# Fitting a nanobody to a bacterial universal stress protein

A glutamate sits at the end of a greasy stretch of strand on this bacterial universal stress protein, just after a valine, a leucine, an isoleucine and another leucine. Nearby, one helix offers hydrophobic side chains and another a row of acidic ones.

The target sequence: MLKKEIKHILAPVDESSRSHRVVERAIEMAETFQAKLILLHVRQKVPDILGEPYYQKVLNQYMEKAEMITAPLKKLIEESGVAHEVLILEGDPAEAIIDAAGDEKCDLIVMGTRGLTNFQGMALGSVSHKVIHVMDLMILLVP

The starting nanobody: DVQLQASGGGSVQAGGSLRLSCVASQNLSRNYDLGWYRQVPGSQRERVALILSGYPQYAGSVEGRFTISRDNAKNSIYLQMNNLKPEDSAVYYCRAHGGGRYWGQGTQVTVSS

The predicted pose of the binder on its target:
């Protein structure tokens, strides 16, 4: 028996094609441990120098994209019956993942080895590398 | 670190309303993610609501009953809590993502049957 039970699982996702696979693995883990799954997407910040109404227009576009990315993935989780929530944060992906894992008291992160901004031949993306370096919790990497 | 002070808690009968306030020690960029969390003694702290640049997100258990709002001129966020249930009883904390790890003391909400 593990010394620490797995109760909260964080699944960070982006627009990349591998996010579906990340969520499938996260669902499997949540089912195995009877854990709550937190689907996380980190969007870009709107530049502070934009004035209204352009700030609000850009913000609406960014939120629409975040919803387009997360909605089909949320539907997969809903169909599985796993307890879950969707969380959208903004800023640097690695920092946001680290903060969310702490704030949501996550026991496991299920994440891709690479993201949208990483090239195909890279063994680990910059976000995954930073998260692994900083966090002292269990991480499941999905190729 | 941004320091945040939560207030406005109290005791109320089920079905009642409360409005929580959280005031920041510094001017907050409208890009800070601000939120409310709650904790029942002996349980893990849980997210109640976040507001990202004016976009609210709610935990499923409070959606439709709670409303988060932000007043940048007052460096404040608010949580309007309607149709309160005994399950909502907890210490409520506010937090700024990217503003450090400071949680402050929180404010107690007690909902009686």
């Amino acid at each position: 028996m593990l010394k620490k039970e797995i109760k909260h699982i964080l699944a960070p996702v982006d627009e990349s094609s591998r996010s579906h696979r990340v969520v499938e693995r996260a669902i499997e883990m949540a089912e195995t441990f009877q854990a709550k799954l937190i689907l996380l997407h980190v969007r870009q910040k709107v530049p502070d120098i934009l004035g209204e109404p352009y700030y609000q227009k850009v913000l609406n576009q960014y939120m629409e994209k975040a919803e387009m990315i997360t909605a089909p993935l949320k539907k997969l989780i809903e169909e599985s019956g796993v307890a879950h929530e969707v969380l959208i944060l903004e800023g640097d992906p690695a920092e946001a993942i680290i903060d969310a894992a702490g704030d949501e008291k996550c026991d496991l992160i299920v994440m891709g080895t690479r993201g949208l901004t990483n090239f195909q031949g890279m063994a680990l993306g910059s976000v995954s590398h930073k998260v692994i370096h900083v966090m002292d919790l269990m991480i499941l990497l999905v190729p | 670190d941004v320091q945040l002070q939560a207030s406005g808690g109290g005791s109320v009968q089920a079905g009642g309303s409360l409005r929580l306030s959280c005031v920041a020690s510094q001017n907050l960029s409208r890009n800070y993610d601000l939120g409310w969390y709650r904790q029942v003694p002996g349980s893990q702290r849980e997210r109640v609501a976040l507001i990202l640049s004016g976009y609210p997100q709610y935990a499923g258990s409070v959606e439709g009953r709670f409303t988060i709002s932000r007043d940048n001129a007052k460096n404040s966020i608010y949580l309007q809590m309607n149709n309160l249930k005994p399950e909502d009883s907890a210490v409520y904390y506010c937090r700024a993502h990217g503003g450090g790890r400071y949680w402050g003391q929180g404010t107690q909400v007690t909902v009686s049957s």

Everything said here about structures and binding came from computational prediction, with nothing measured. Residues are numbered sequentially along each chain, without an antibody numbering scheme.

In the starting model, the binder's CDR1 met a target loop around Asp48, CDR2 lay against the strand and the hydrophobic helix, and CDR3 faced the target's Asp99 and Asp103. A script chose the replacements, applying each set to the incumbent, the best design so far.

## Trial 1: Y32W + Q57I

In silico, Y32W + Q57I lowered affinity for the target. The binder's Tyr32 had only grazed the target's Glu90, while Gln57 had hydrogen-bonded to the backbone of the target's Ile88. Isoleucine's side chain cannot make that bond, and tryptophan needs more room than tyrosine. The variant had no reliable pose, and either replacement could have been responsible.

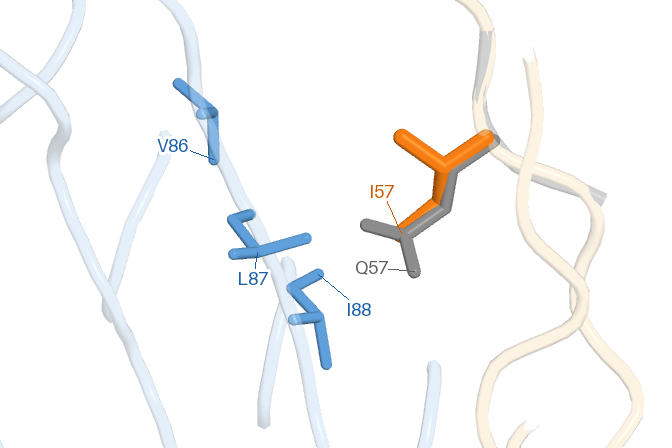
Q57I overlaid on the earlier pose, with the old side chain in gray, the new one in orange and the target's Val86, Leu87 and Ile88 in blue. The close-ups each come from a single predicted structure, whose polar contacts are dashed; the text follows the consensus of the predictions, so the two can differ.

## Trial 2: D33Q

Following D33Q, predicted affinity increased greatly over the incumbent's. In CDR1, Asp33 had hydrogen-bonded to the backbone of the target's Glu90, but it also held a negative charge close to that acidic side chain. Neutral Gln33 merely brushed the target's Leu89 and Asp103, so the gain probably came from relieving repulsion. D33Q was carried forward.

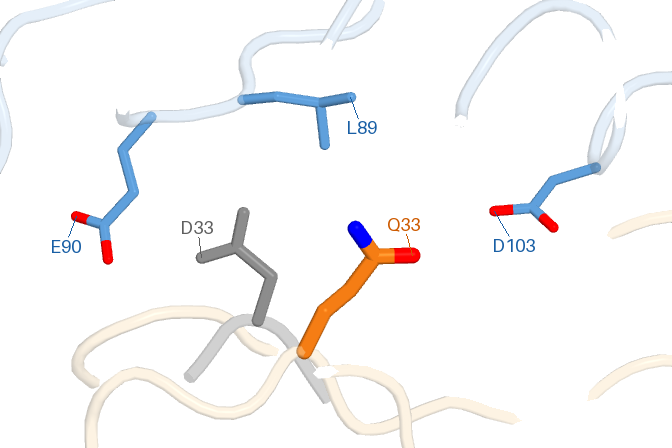
D33Q beside the target's Leu89, Glu90 and Asp103.

## Trial 3: L50Q

With L50Q, the outcome for modelled binding was a steep decline. The binder's Leu50, in CDR2, had made only slight contact with the target's Leu87, and the glutamine variant could not be placed with confidence. So small a contact hardly explains the loss, though leucine may help preserve a nonpolar surface or the shape of CDR2.

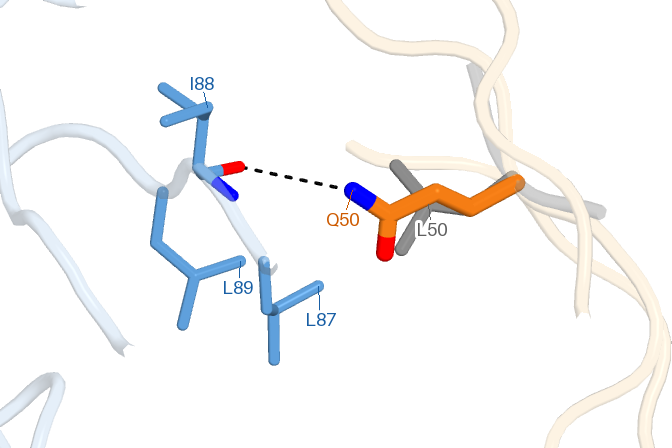
L50Q near the target's Leu87, Ile88 and Leu89.

## Trial 4: R30F + L52K

For R30F + L52K, computed binding went down sharply. The binder's Arg30 had formed salt bridges with the target's Asp48 and Glu52, hydrogen-bonded to that loop's backbone and rested on the target's Tyr55. The binder's Leu52 had packed against the target's Leu89 and Glu90.

Phenylalanine gave up arginine's polar chemistry, while lysine put a charge at a packing position. No dependable pose emerged, and the two effects could not be separated.

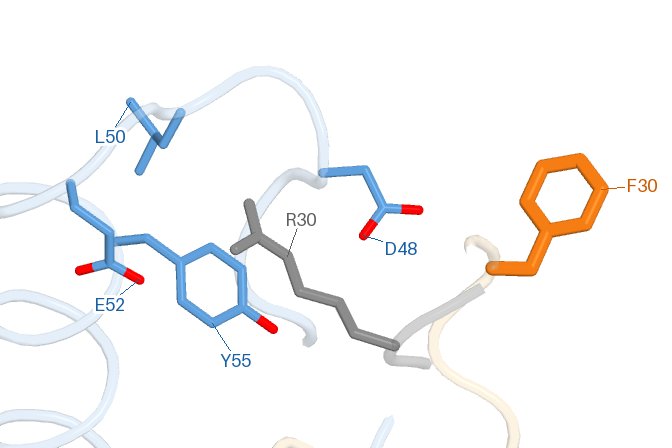
R30F overlaid on the earlier pose, with the target's Asp48, Leu50, Glu52 and Tyr55.

## Trial 5: L50S

Introduced into the binder, L50S gave a severely compromised predicted affinity. Serine replaced the leucine that skimmed the target's Leu87, and again the pose was uncertain. Two polar residues of different lengths had now fared badly here, suggesting a need for hydrophobic character.

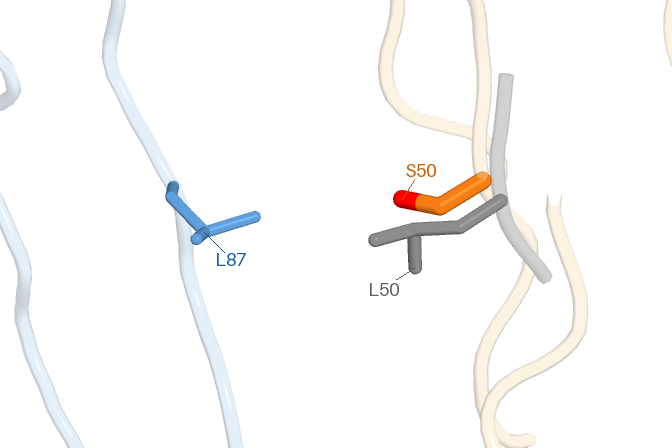
L50S next to the target's Leu87.

## Trial 6: R101G

When R101G was applied, modelled binding fell a long way. Arg101 in CDR3 had formed salt bridges with the target's Asp99 and Asp103, whereas glycine held no steady contact. The binder's His97 also stopped packing on Asp99. New contacts from the binder's Gln33 to the strand apparently could not make up for the lost charge pairing.

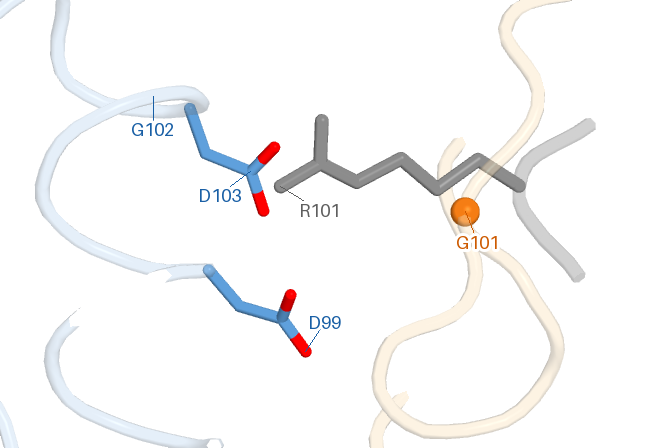
R101G with the target's Asp99, Gly102 and Asp103.

## Trial 7: L52I

In silico, L52I raised affinity for the target. Like the leucine before it, the binder's Ile52 packed against the target's Leu89 and Glu90, so the contacts alone do not explain the gain. Isoleucine branches closer to the backbone, which may have steadied CDR2 or improved the fit. L52I joined D33Q in the incumbent.

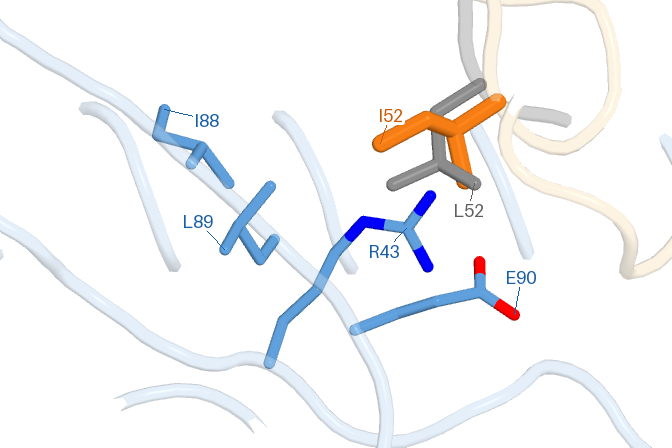
L52I among the target's Arg43, Ile88, Leu89 and Glu90.

## Trial 8: R101L

Relative to the new incumbent, predicted affinity decreased after R101L. Leucine found no lasting contact where arginine had paired with the target's Asp99 and Asp103, and the binder's His97 lost a hydrogen bond to Asp99. Nonpolar bulk seemed a poor substitute for positive charge opposite this acidic helix.

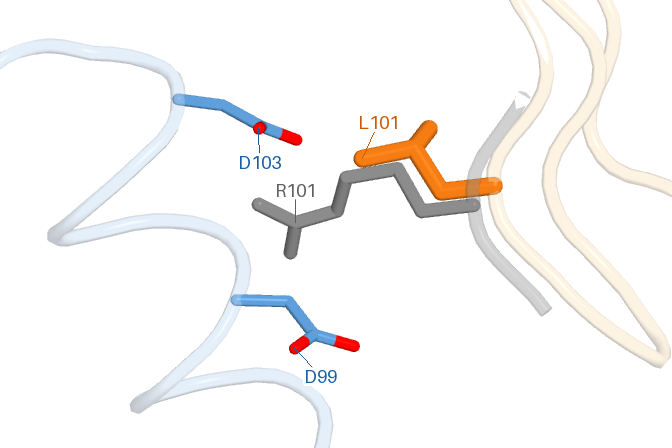
R101L facing the target's Asp99 and Asp103.

## Trial 9: R30K + S53T

The binder next received R30K + S53T, and computed binding declined. Lys30 still leaned on the target's Tyr55 but lacked arginine's hydrogen bonds to the backbone of the target's Asp48 and Leu50. Thr53 kept serine's packing on the target's Leu59, yet traded hydrogen bonds with the target's Tyr55 and Glu90 for one with Arg43. Both conservative replacements altered the polar network, so neither could be singled out.

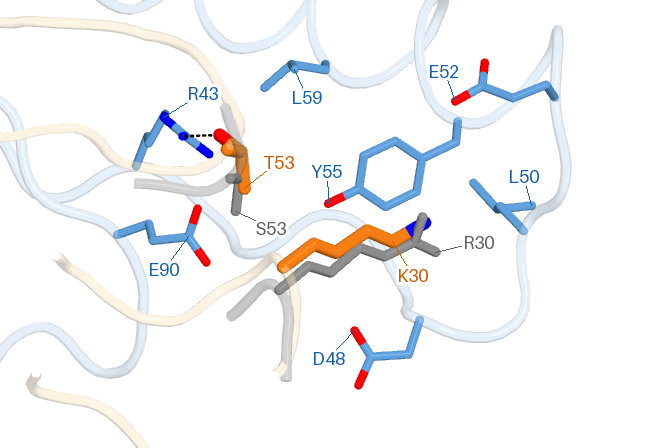
R30K + S53T with target residues including Arg43, Asp48, Leu50, Tyr55, Leu59 and Glu90.

## Trial 10: I52S + S53D

Under I52S + S53D, predicted binding dropped heavily. The binder's Ser52 gave up isoleucine's packing on the target's Leu89 and Glu90, contacting Arg43 and Leu59 instead. The binder's Asp53 lost serine's hydrogen bonds and sat near the target's Glu52, a like charge. Further off, the binder's Arg30 let go of the target loop's backbone. Lost packing and new repulsion may both have contributed.

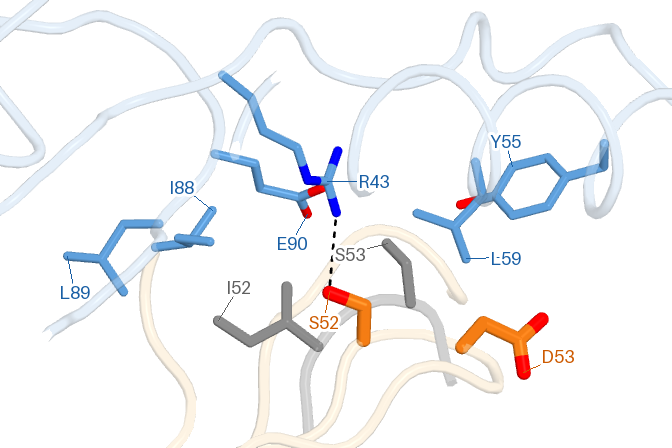
I52S + S53D with target residues including Arg43, Tyr55, Leu59, Leu89 and Glu90.

## Trial 11: L50F

L50F left the binder with a reduced modelled affinity. Phenylalanine packed against the target's Leu87 and Leu89, which leucine had only brushed, so more contact did not bring a better result. The loss was milder than with glutamine or serine, consistent with a position that prefers a hydrophobic side chain of moderate size.

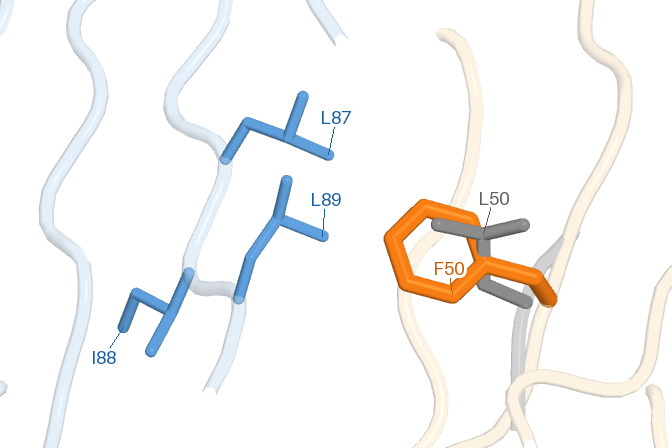
L50F against the target's Leu87, Ile88 and Leu89.

## Trial 12: H97R

With H97R applied, computed binding went up. His97 in CDR3 had packed on the target's Asp99 and hydrogen-bonded to it. Arginine, longer and reliably positive, packed on both Asp99 and Asp103 and formed a salt bridge with the latter, which the binder's Arg101 relinquished.

The binder's Tyr37 also gained contacts with the target's Asp103 and Glu104, and its Gln33 bonded to the backbone of the target's Glu90. The extra charge plausibly suited the acidic helix, and H97R was kept.

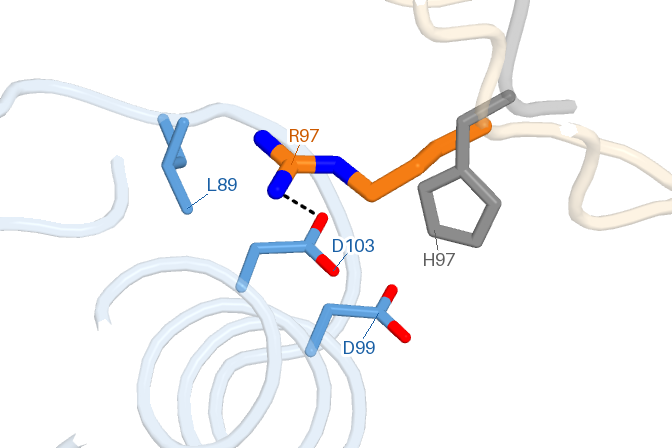
H97R with the target's Leu89, Asp99 and Asp103.

## Trial 13: R101N

In silico, R101N weakened affinity for the target. Asparagine made no stable contact in place of arginine's remaining salt bridge to the target's Asp99. The binder's Arg97 picked up that partner, but its Tyr37 and Arg47 each lost a contact with the target's Glu104. Tiny, nonpolar and polar substitutes had all fallen short, pointing to arginine's charge and reach.

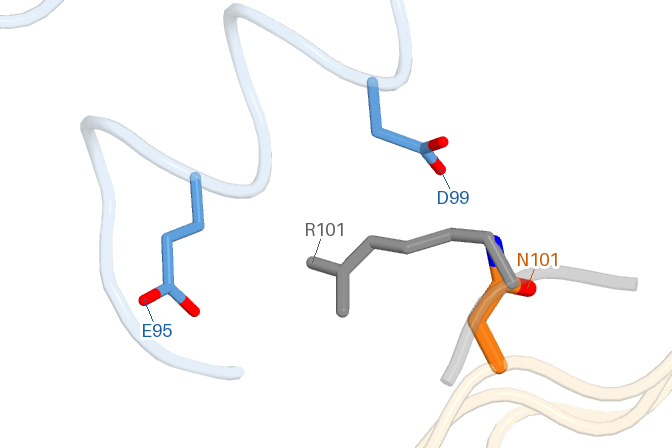
R101N near the target's Glu95 and Asp99.

## Trial 14: Y55N

Against the incumbent, predicted affinity decreased with Y55N. The binder's Tyr55, in CDR2, had packed on the target's Leu59 and Met63 and hydrogen-bonded to Asn60. Asparagine retained only the Met63 contact, probably being ill suited to covering this hydrophobic helix face.

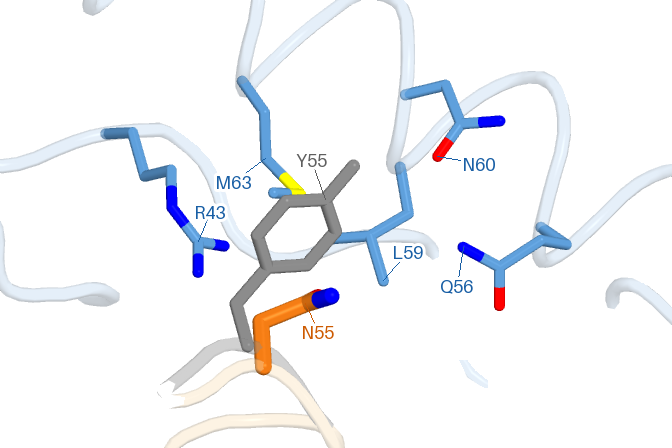
Y55N with target residues including Leu59, Asn60 and Met63.

## Trial 15: Y55V + A59T

With Y55V + A59T, the outcome for modelled binding was an improvement. The binder's Val55 lost tyrosine's hydrogen bond but kept its packing on the target's Leu59 and Met63. The binder's Thr59 hydrogen-bonded to the target's Glu85, which alanine had scarcely reached. New hydrogen bonds also linked the binder's Asn31 and Ile52 backbone to the target's Lys45 and Arg43, respectively.

Both replacements were kept, though neither was tested alone. Set beside Y55N, the result suggested that nonpolar coverage mattered more than an aromatic ring.

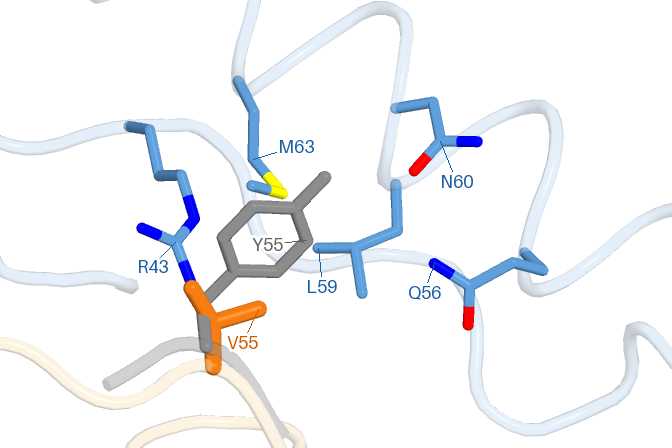
Y55V with target residues including Arg43, Leu59, Asn60 and Met63.

## The resulting design

The best design overall carried D33Q + L52I + Y55V + A59T + H97R. Its predicted binding was far better than the starting nanobody's, and its interface was modelled with confidence.

The final sequence: DVQLQASGGGSVQAGGSLRLSCVASQNLSRNYQLGWYRQVPGSQRERVALIISGVPQYTGSVEGRFTISRDNAKNSIYLQMNNLKPEDSAVYYCRARGGGRYWGQGTQVTVSS

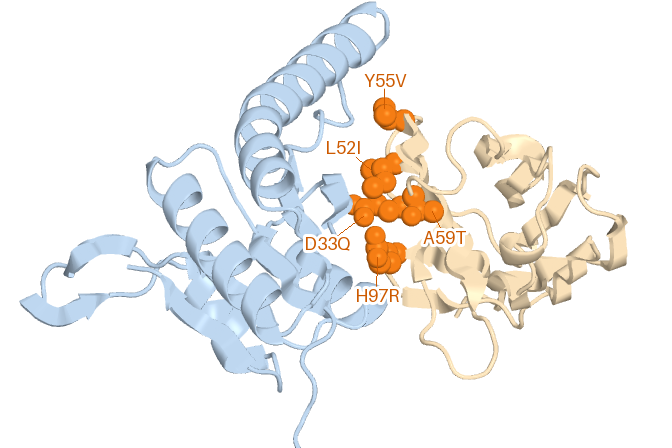
The whole final complex, with the target in pale blue, the binder in pale orange and the side chains that differ from the start as orange spheres.

## What this target wants

The predictions favored positive charge opposite the target's acidic helix, with binder arginines at 97 and 101 pairing with Asp103 and Asp99. The binder's Arg95 and Arg47 added salt bridges to the target's Asp103, Glu85 and Glu104, though neither was varied.

Along the target's strand, they favored neutral glutamine at binder position 33, leucine at 50 and isoleucine at 52. Against the target's Leu59 and Met63, binder position 55 seemed to need nonpolar surface. The binder's Arg30, Ser53, Gln57 and Thr59 supplied hydrogen bonds around these patches, but were only changed in pairs, so their individual worth remained uncertain.

On this computed evidence, a binder should avoid an acid beside the target's Glu90, polar or aromatic residues at its own position 50, and a neutral replacement for its Arg101.